Shaping a nanobody against the Paenibacillus protein UB51_13115

The target is UB51_13115, a UPF0102 family protein from Paenibacillus, and the sequence used here may cover only one domain of it.

Target sequence: MNGQMHNNTRKQKGAAAEEAAALHLIAEGYHILDRNWRCRSGELDIVACKDDVIVIVEVRSRTGNTTQFGTPAESVNARKMSQVRKTAEVYLYYKQIETQTIRFDVMAVNLNKELTVLKMEHILDAF

The binder is a 122-residue nanobody, numbered sequentially along its chain rather than by an antibody scheme.

Starting sequence: EVQLQASGGGFVQPGGSLRLSCAASGATSSSATIGWFRQAPGKEREFVSAIFLSPSNPHYYADSVKGRFTISRDNSKNTVYLQMNSLRAEDTATYYCAWGYYVFNEEGYDYWGQGTQVTVSS

A model of the two together, with the target as the first chain:
């Protein structure tokens, strides 16, 4: 019972954060090329474009109090960064997108338990 | 509200050419995209091409049409053209233009025009 309920809340939280991130990017003048694009190498959360720059945006969501801890998991995301970079190369090849600058951003989204956005931070050039 | 009118379809022999037009009216944003999609009978609708309505007019093509189709925009009008050259039987479909904020994903297009039929046959 608790495991299923917890699992559903995580999926709902992730979907809410990603939707909020996409809307934020559109409001900032980005065009959304794709969301949740997958291949054998991994997944890209949001692929966007602004001013001829392709921007891969990884969405991270958090809930609860804003009392902040840096966690070791955030500092050891080097494997994830490498996977995202490789997946982006595959994406550009499959979509036949040539000779454009690519940037990797993070969108950090804090949600309450009702999935209302409390805070959002767009971290440009995060990796 | 955006309204879209697609036109220019017809019958053509393989190797021939057609030019489709998509006229948009209503409020449009500089972050918006006009996309072309097509649907053959019994198949799912698929992406063909898209162009941003920004000053630099970035544009994209499906792999199956790259090199044969050219999308363009009349900057003085909200009209987008799809020049289709070297047409093949597999290009036979109803072609739709659409307006939204996404490029490849049809779910990101909020307004759709009525289709125009393209038939490529000997």
């Amino acid at each position: 019972m608790n495991g299923q309920m917890h699992n559903n809340t995580r999926k709902q939280k992730g979907a809410a954060a990603e939707e909020a991130a996409a809307l934020h990017l559109i409001a900032e003048g980005y065009h959304i090329l794709d969301r949740n694009w997958r291949c054998r190498s991994g997944e890209l959360d949001i692929v966007a474009c602004k001013d001829d720059v392709i921007v891969i945006v990884e969405v991270r969501s958090r809930t609860g109090n804003t009392t902040q801890f840096g966690t070791p998991a955030e500092s050891v995301n080097a494997r994830k960064m490498s996977q995202v970079r490789k997946t982006a190369e595959v994406y550009l090849y499959y979509k036949q997108i040539e000779t454009q600058t690519i940037r990797f951003d993070v969108m950090a989204v804090n949600l309450n338990k009702e999935l209302t956005v409390l805070k959002m931070e767009h971290i440009l050039d995060a990796f | 509200e955006v309204q879209l009118q697609a036109s220019g379809g017809g019958f053509v022999q393989p190797g021939g050419s057609l030019r489709l037009s998509c006229a948009a009216s209503g409020a449009t944003s500089s972050s918006a995209t006009i996309g072309w999609f097509r649907q053959a009978p019994g198949k799912e609708r698929e992406f063909v091409s898209a162009i941003f309505l920004s000053p630099s007019n970035p544009h994209y093509y499906a792999d199956s049409v790259k090199g044969r189709f050219t999308i363009s925009r009349d900057n003085s009008k909200n009209t987008v053209y799809l020049q289709m050259n070297s047409l093949r039987a597999e290009d036979t479909a109803t072609y739709y233009c659409a307006w939204g904020y996404y490029v490849f994903n049809e779910e990101g297009y909020d307004y759709w025009g009525q289709g125009t039929q393209v038939t490529v046959s000997s």

The site on the target includes the strand residues H31 to R35, C49 and I54. Around them lie A22, I26, Y91 and K95 in helices, and G29, Y30, D52, Q96, I97 and Q100 in loops. All structures and changes in binding described here are computed, not measured. Each mutant is built on the current lead and compared with it, beginning with the starting design, which the prediction cannot place reliably on the target.

The first mutant, S31G, removes the side chain of a CDR1 serine with no assignable contacts. It is expected to be a weaker binder and is dropped. Its placement is also uncertain, so the cause is unclear.

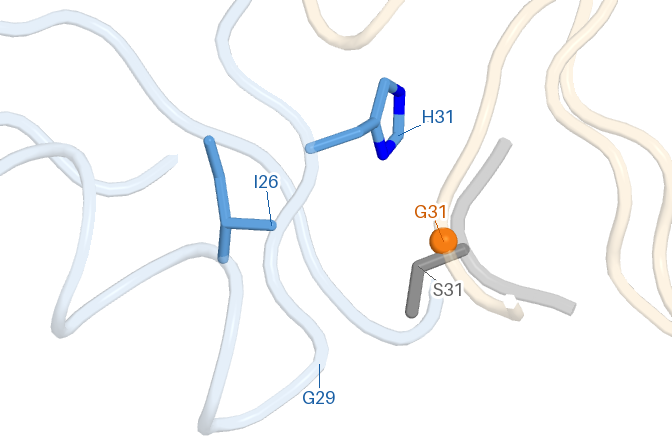
S31G near target I26, G29 and H31, with the old side chain in gray, the new one in orange and target residues in blue. Here and below, any dashes link polar atoms that lie close in one sampled model; the text goes by what most predictions agree on, which may be fewer bonds.

V103F replaces a CDR3 valine, likewise without known partners, with an aromatic ring. This mutant scores below the starting design and is not kept. The added bulk yields no dependable binding mode.

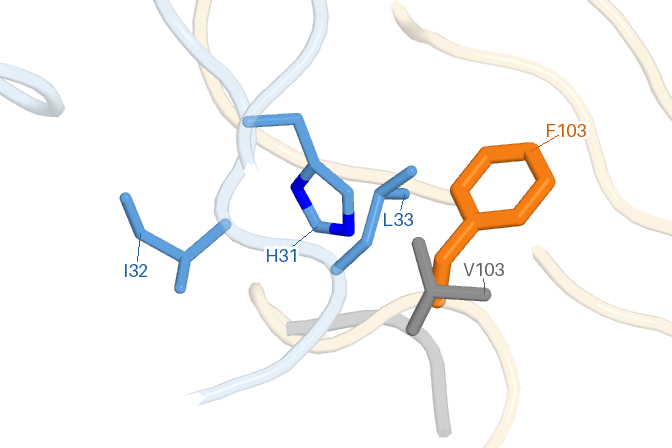
V103F beside target H31, I32 and L33.

Next along CDR3, F104S trades a phenylalanine of undetermined contacts for a small polar residue. The edit is predicted to weaken binding and is discarded, with the complex still too uncertain to show why.

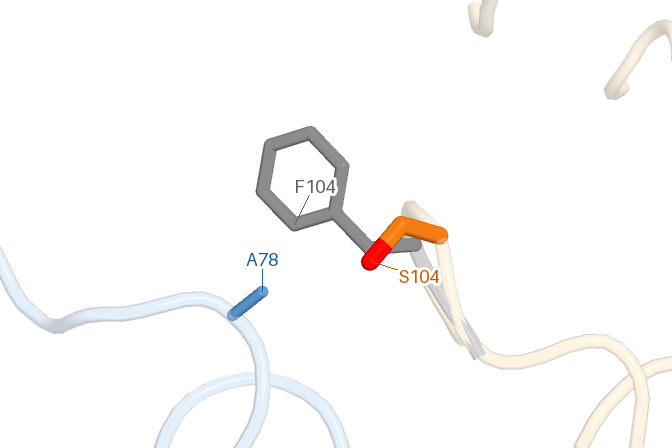
F104S near target A78, with the old binder laid onto the new pose.

F104Y instead adds a hydroxyl to the same ring. It comes out ahead in the prediction and becomes the current lead. The nanobody now has a defined position, with Y104 resting against target L33, D34 and K95 and forming a main-chain hydrogen bond with L33. Tyrosine plausibly suits this mixed surface because its ring covers nonpolar atoms while its tip tolerates charged neighbors and water.

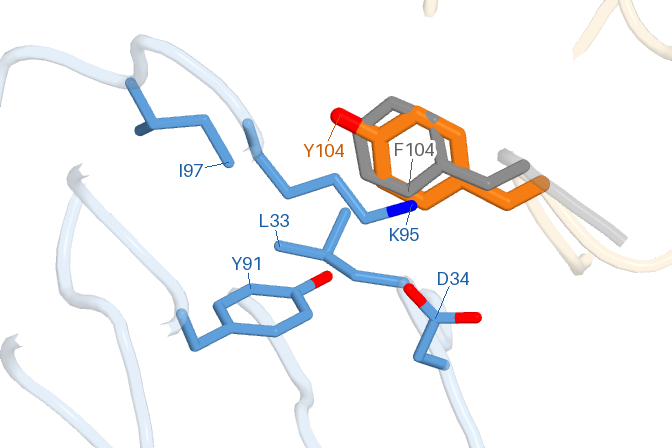
F104Y among target L33, D34, Y91, K95 and I97.

N105I changes a CDR3 asparagine that only grazes target L33, D34 and R35. The mutant is a far poorer predicted binder and is set aside. It no longer docks convincingly, perhaps because a branched, hydrophobic residue fits badly beside a charged patch or distorts the loop.

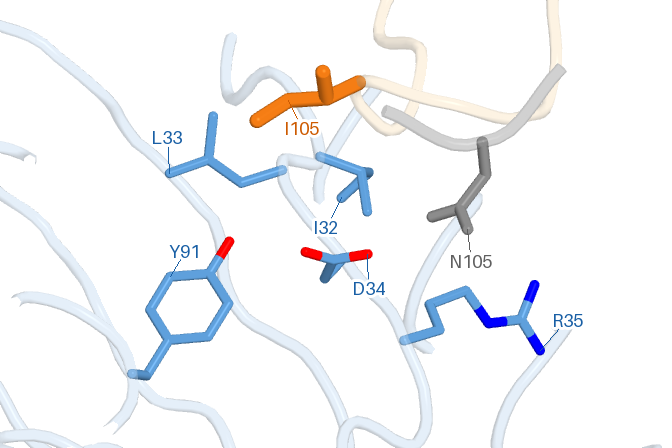
N105I laid onto the earlier pose, by target I32, L33, D34, R35 and Y91.

In CDR2, L53W enlarges a leucine that has no consistent contact with the target. It scores below the current lead, which stays. The placement becomes unreliable, although there is no lost leucine contact to account for this.

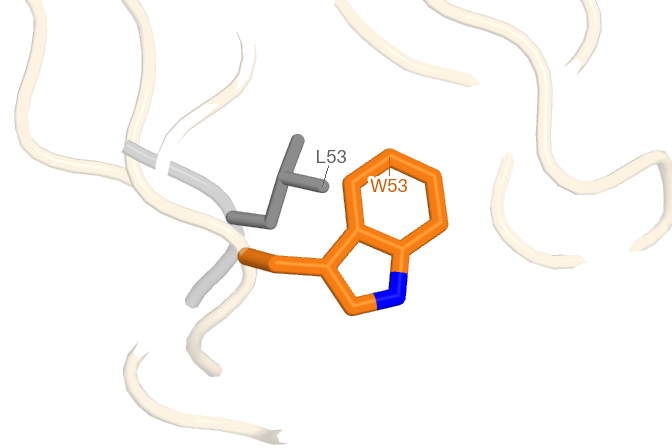
L53W, with no target residue close enough to be drawn.

F52L alters the neighboring phenylalanine, which lies against target H31. This edit is predicted to strengthen binding and is carried forward. Leucine touches both H31 and C49 of the target, and the backbone of binder A32 gains a hydrogen bond to H31. Hydrogen bonds are lost from binder Y60, D63 and Y104 to target H31, Q96 and L33, respectively. The smaller side chain may seat more snugly on the strands, outweighing those losses.

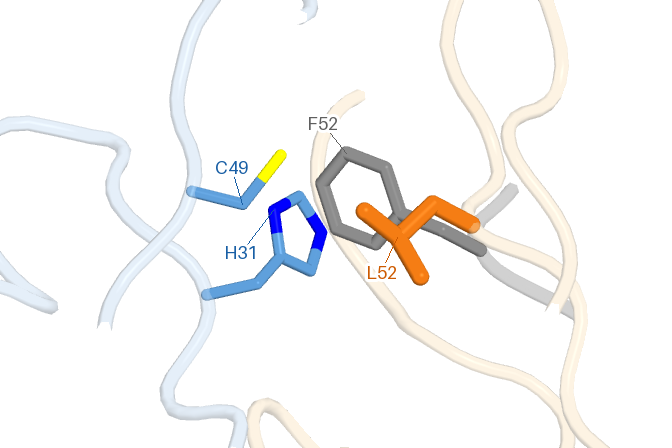
F52L against target H31 and C49.

A32S adds a hydroxyl to the CDR1 alanine whose backbone bonds to target H31. The mutant comes out behind in the prediction and is not retained. Serine keeps that bond, and the bonds from binder D63 to target Q96 and binder Y104 to target L33 return. The contacts therefore do not explain the decline, and extra hydrogen bonds are no guarantee of a better design.

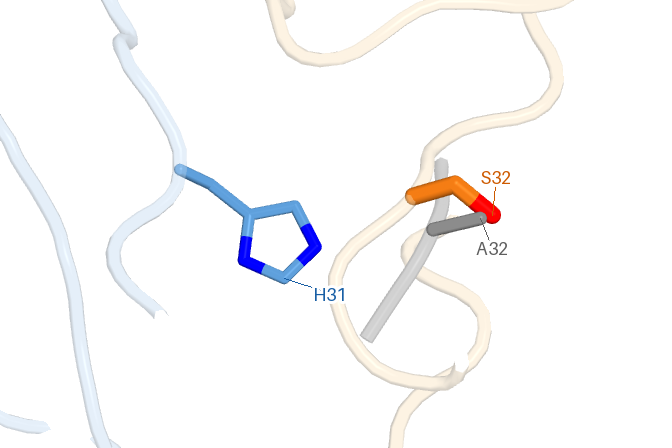
A32S next to target H31.

N105W puts tryptophan in place of the CDR3 asparagine, which by now has no regular partner on the target. It is expected to be a much weaker binder, and the current lead stands. As with isoleucine, the defined binding mode disappears, suggesting that the loop needs something small or polar here.

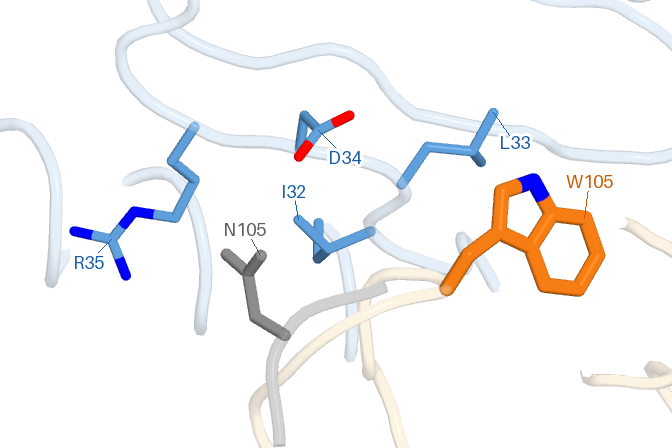
N105W laid onto the earlier pose, by target I32, L33, D34 and R35.

The next mutant combines V103Y and Y104W. Binder V103 touches target L33 and shares a main-chain hydrogen bond with I32, while binder Y104 lies against target L33 and K95. The pair scores far below the current lead and is dropped. No trustworthy placement remains. The larger rings may crowd the target strand, but their effects cannot be separated.

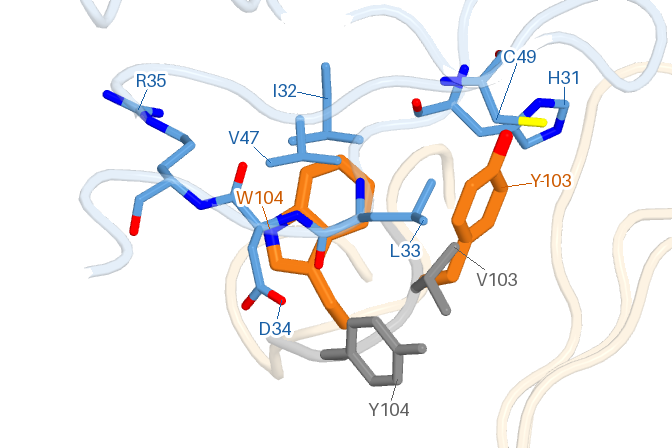
V103Y and Y104W laid onto the earlier pose, by target H31 to R35, V47 and C49.

S29F swaps a CDR1 serine with no lasting target contact for phenylalanine. The result is a better predicted binder and becomes the current lead. The ring makes no lasting contact either, but at target D52 a hydrogen bond from binder S56 gives way to contact with binder P58. The benefit is presumably indirect, perhaps through the way the loops sit together.

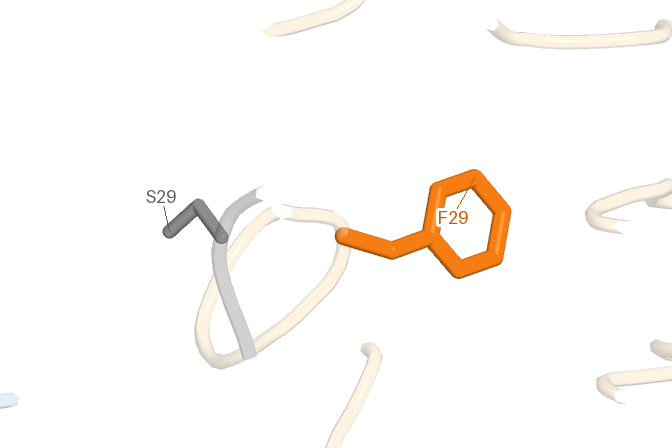
S29F, with no target residue near enough to be drawn.

Y102I replaces a CDR3 tyrosine that lies across target I26, I32 and R35 and hydrogen bonds to R35. It is predicted to weaken binding and is left behind. Isoleucine touches target I32, D34 and R35, but loses I26 and the hydrogen bond. Elsewhere, binder P58 and Y60 gain contact with target H31, while binder A32, L52 and P58 lose their links to target H31, C49 and D52, respectively. Tyrosine's reach and polar tip probably help hold the interface in position.

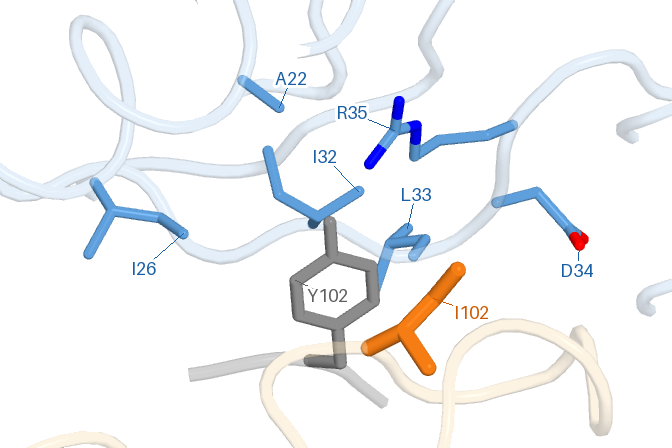
Y102I among target A22, I26 and I32 to R35.

N57R introduces a long, positive side chain at a CDR2 asparagine that does not consistently touch the target. This mutant comes out far behind in the prediction and is discarded. Arginine finds no steady partner, and the adjacent binder P58 loses contact with target D52. A change in loop shape is a possible cause.

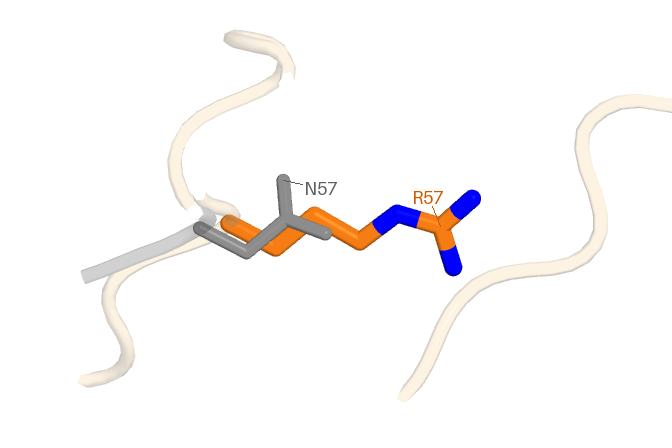
N57R, with no target residue within drawing range.

T33N changes a CDR1 threonine that just brushes target H31. It is a much poorer predicted binder, so threonine stays. The complex can no longer be modelled with confidence. So slight a contact hardly explains this, and threonine may instead support the nanobody's own structure.

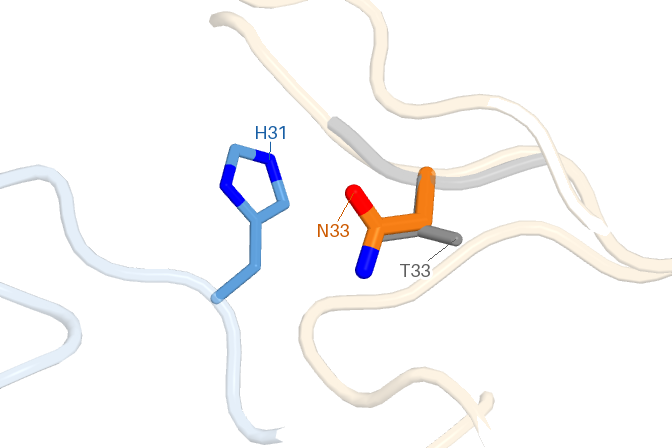
T33N laid onto the earlier pose, near target H31.

Y104R replaces the CDR3 tyrosine lying on target L33 and K95. The mutant scores far below the current lead and is not kept. Its position on the target becomes uncertain, plausibly because arginine removes the ring from L33 and brings positive charge near K95.

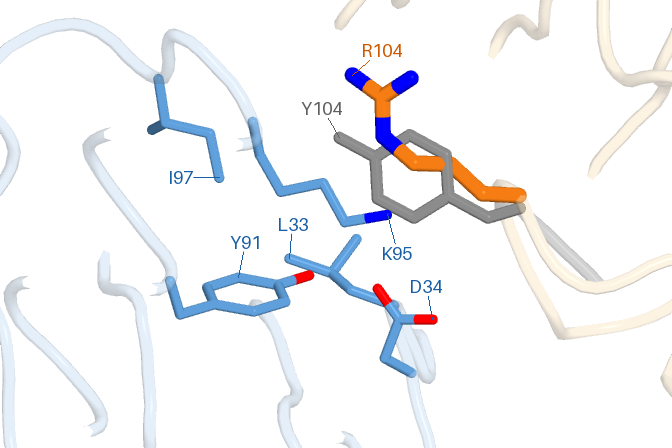
Y104R among target L33, D34, Y91, K95 and I97.

Y101W and E106P are made together in CDR3. Binder Y101 touches target I26 and forms a main-chain hydrogen bond with I32, whereas binder E106 has no stable contact. This mutant is expected to be a stronger binder and takes over as the current lead. Tryptophan keeps both interactions and extends over target G29 and H31, while proline stays clear of the target. Broader coverage and a stiffer loop could each help, and neither edit is tested alone.

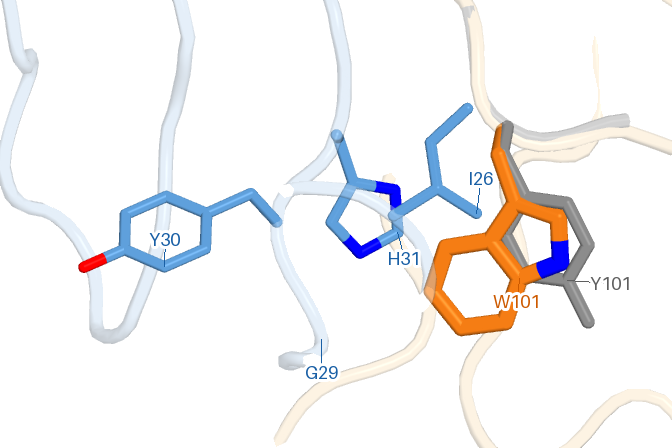
Y101W against target I26, G29, Y30 and H31.

Y102H and Y104L replace two CDR3 tyrosines, the first engaging target I26, I32 and R35 and the second target L33 and K95. Together they are predicted to weaken binding greatly, and both are dropped. The docking becomes unreliable. The shorter side chains probably cover less of the site, though the share of each is unknown.

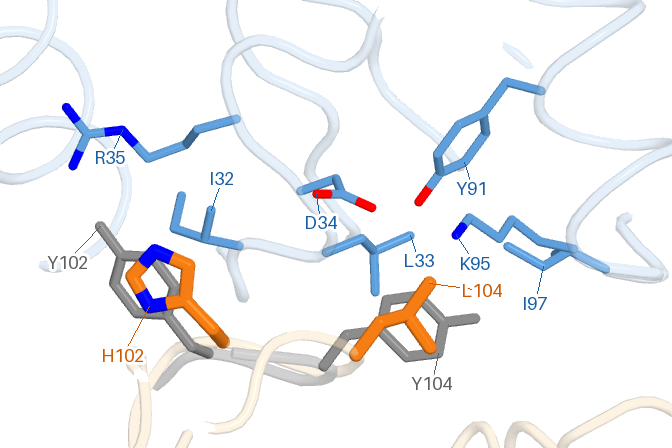
Y102H and Y104L among target I32 to R35, Y91, K95 and I97.

The best design overall carries S29F, F52L, Y101W, F104Y and E106P. It is a far better predicted binder than the starting design, and its interface is modelled with confidence.

Final sequence: EVQLQASGGGFVQPGGSLRLSCAASGATFSSATIGWFRQAPGKEREFVSAILLSPSNPHYYADSVKGRFTISRDNSKNTVYLQMNSLRAEDTATYYCAWGWYVYNPEGYDYWGQGTQVTVSS

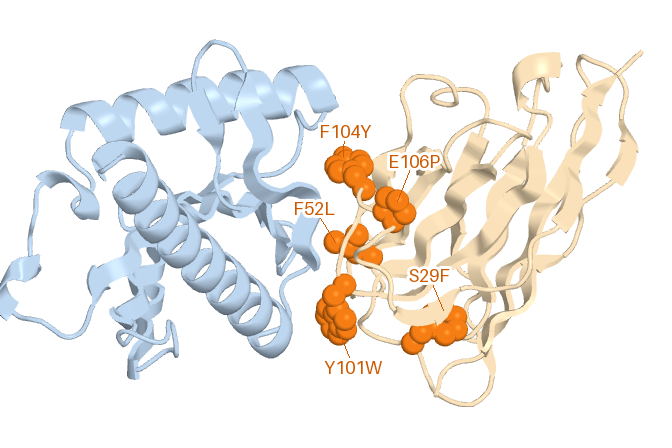
The final complex, with the target in pale blue, the binder in pale orange and side chains that differ from the start as orange spheres.

Taken together, the predictions favor a CDR3 that runs along the target strand, with binder positions 101 and 103 bonding to the backbone of target I32. They favor a broad aromatic at 101 over target I26, G29 and H31, tyrosine at 102 reaching target I26 and R35, a compact valine at 103 on target L33, and tyrosine at 104 across target L33 and K95. Binder L52 supplies a moderate hydrophobic side chain for target H31 and C49. In supporting roles, binder S31 bonds to target H31, binder S56 and P58 meet target D52, and framework Y60, D63 and K66 cover target L33, Q96, I97 and Q100.

The predictions disfavor isoleucine at binder position 102, serine or arginine at 104, an aromatic ring at 103, and bulky hydrophobic residues at 105. They also favor leaving binder S31, A32, T33, L53 and N57 as they are, since a side chain that makes little or no contact with this target is not necessarily free to change.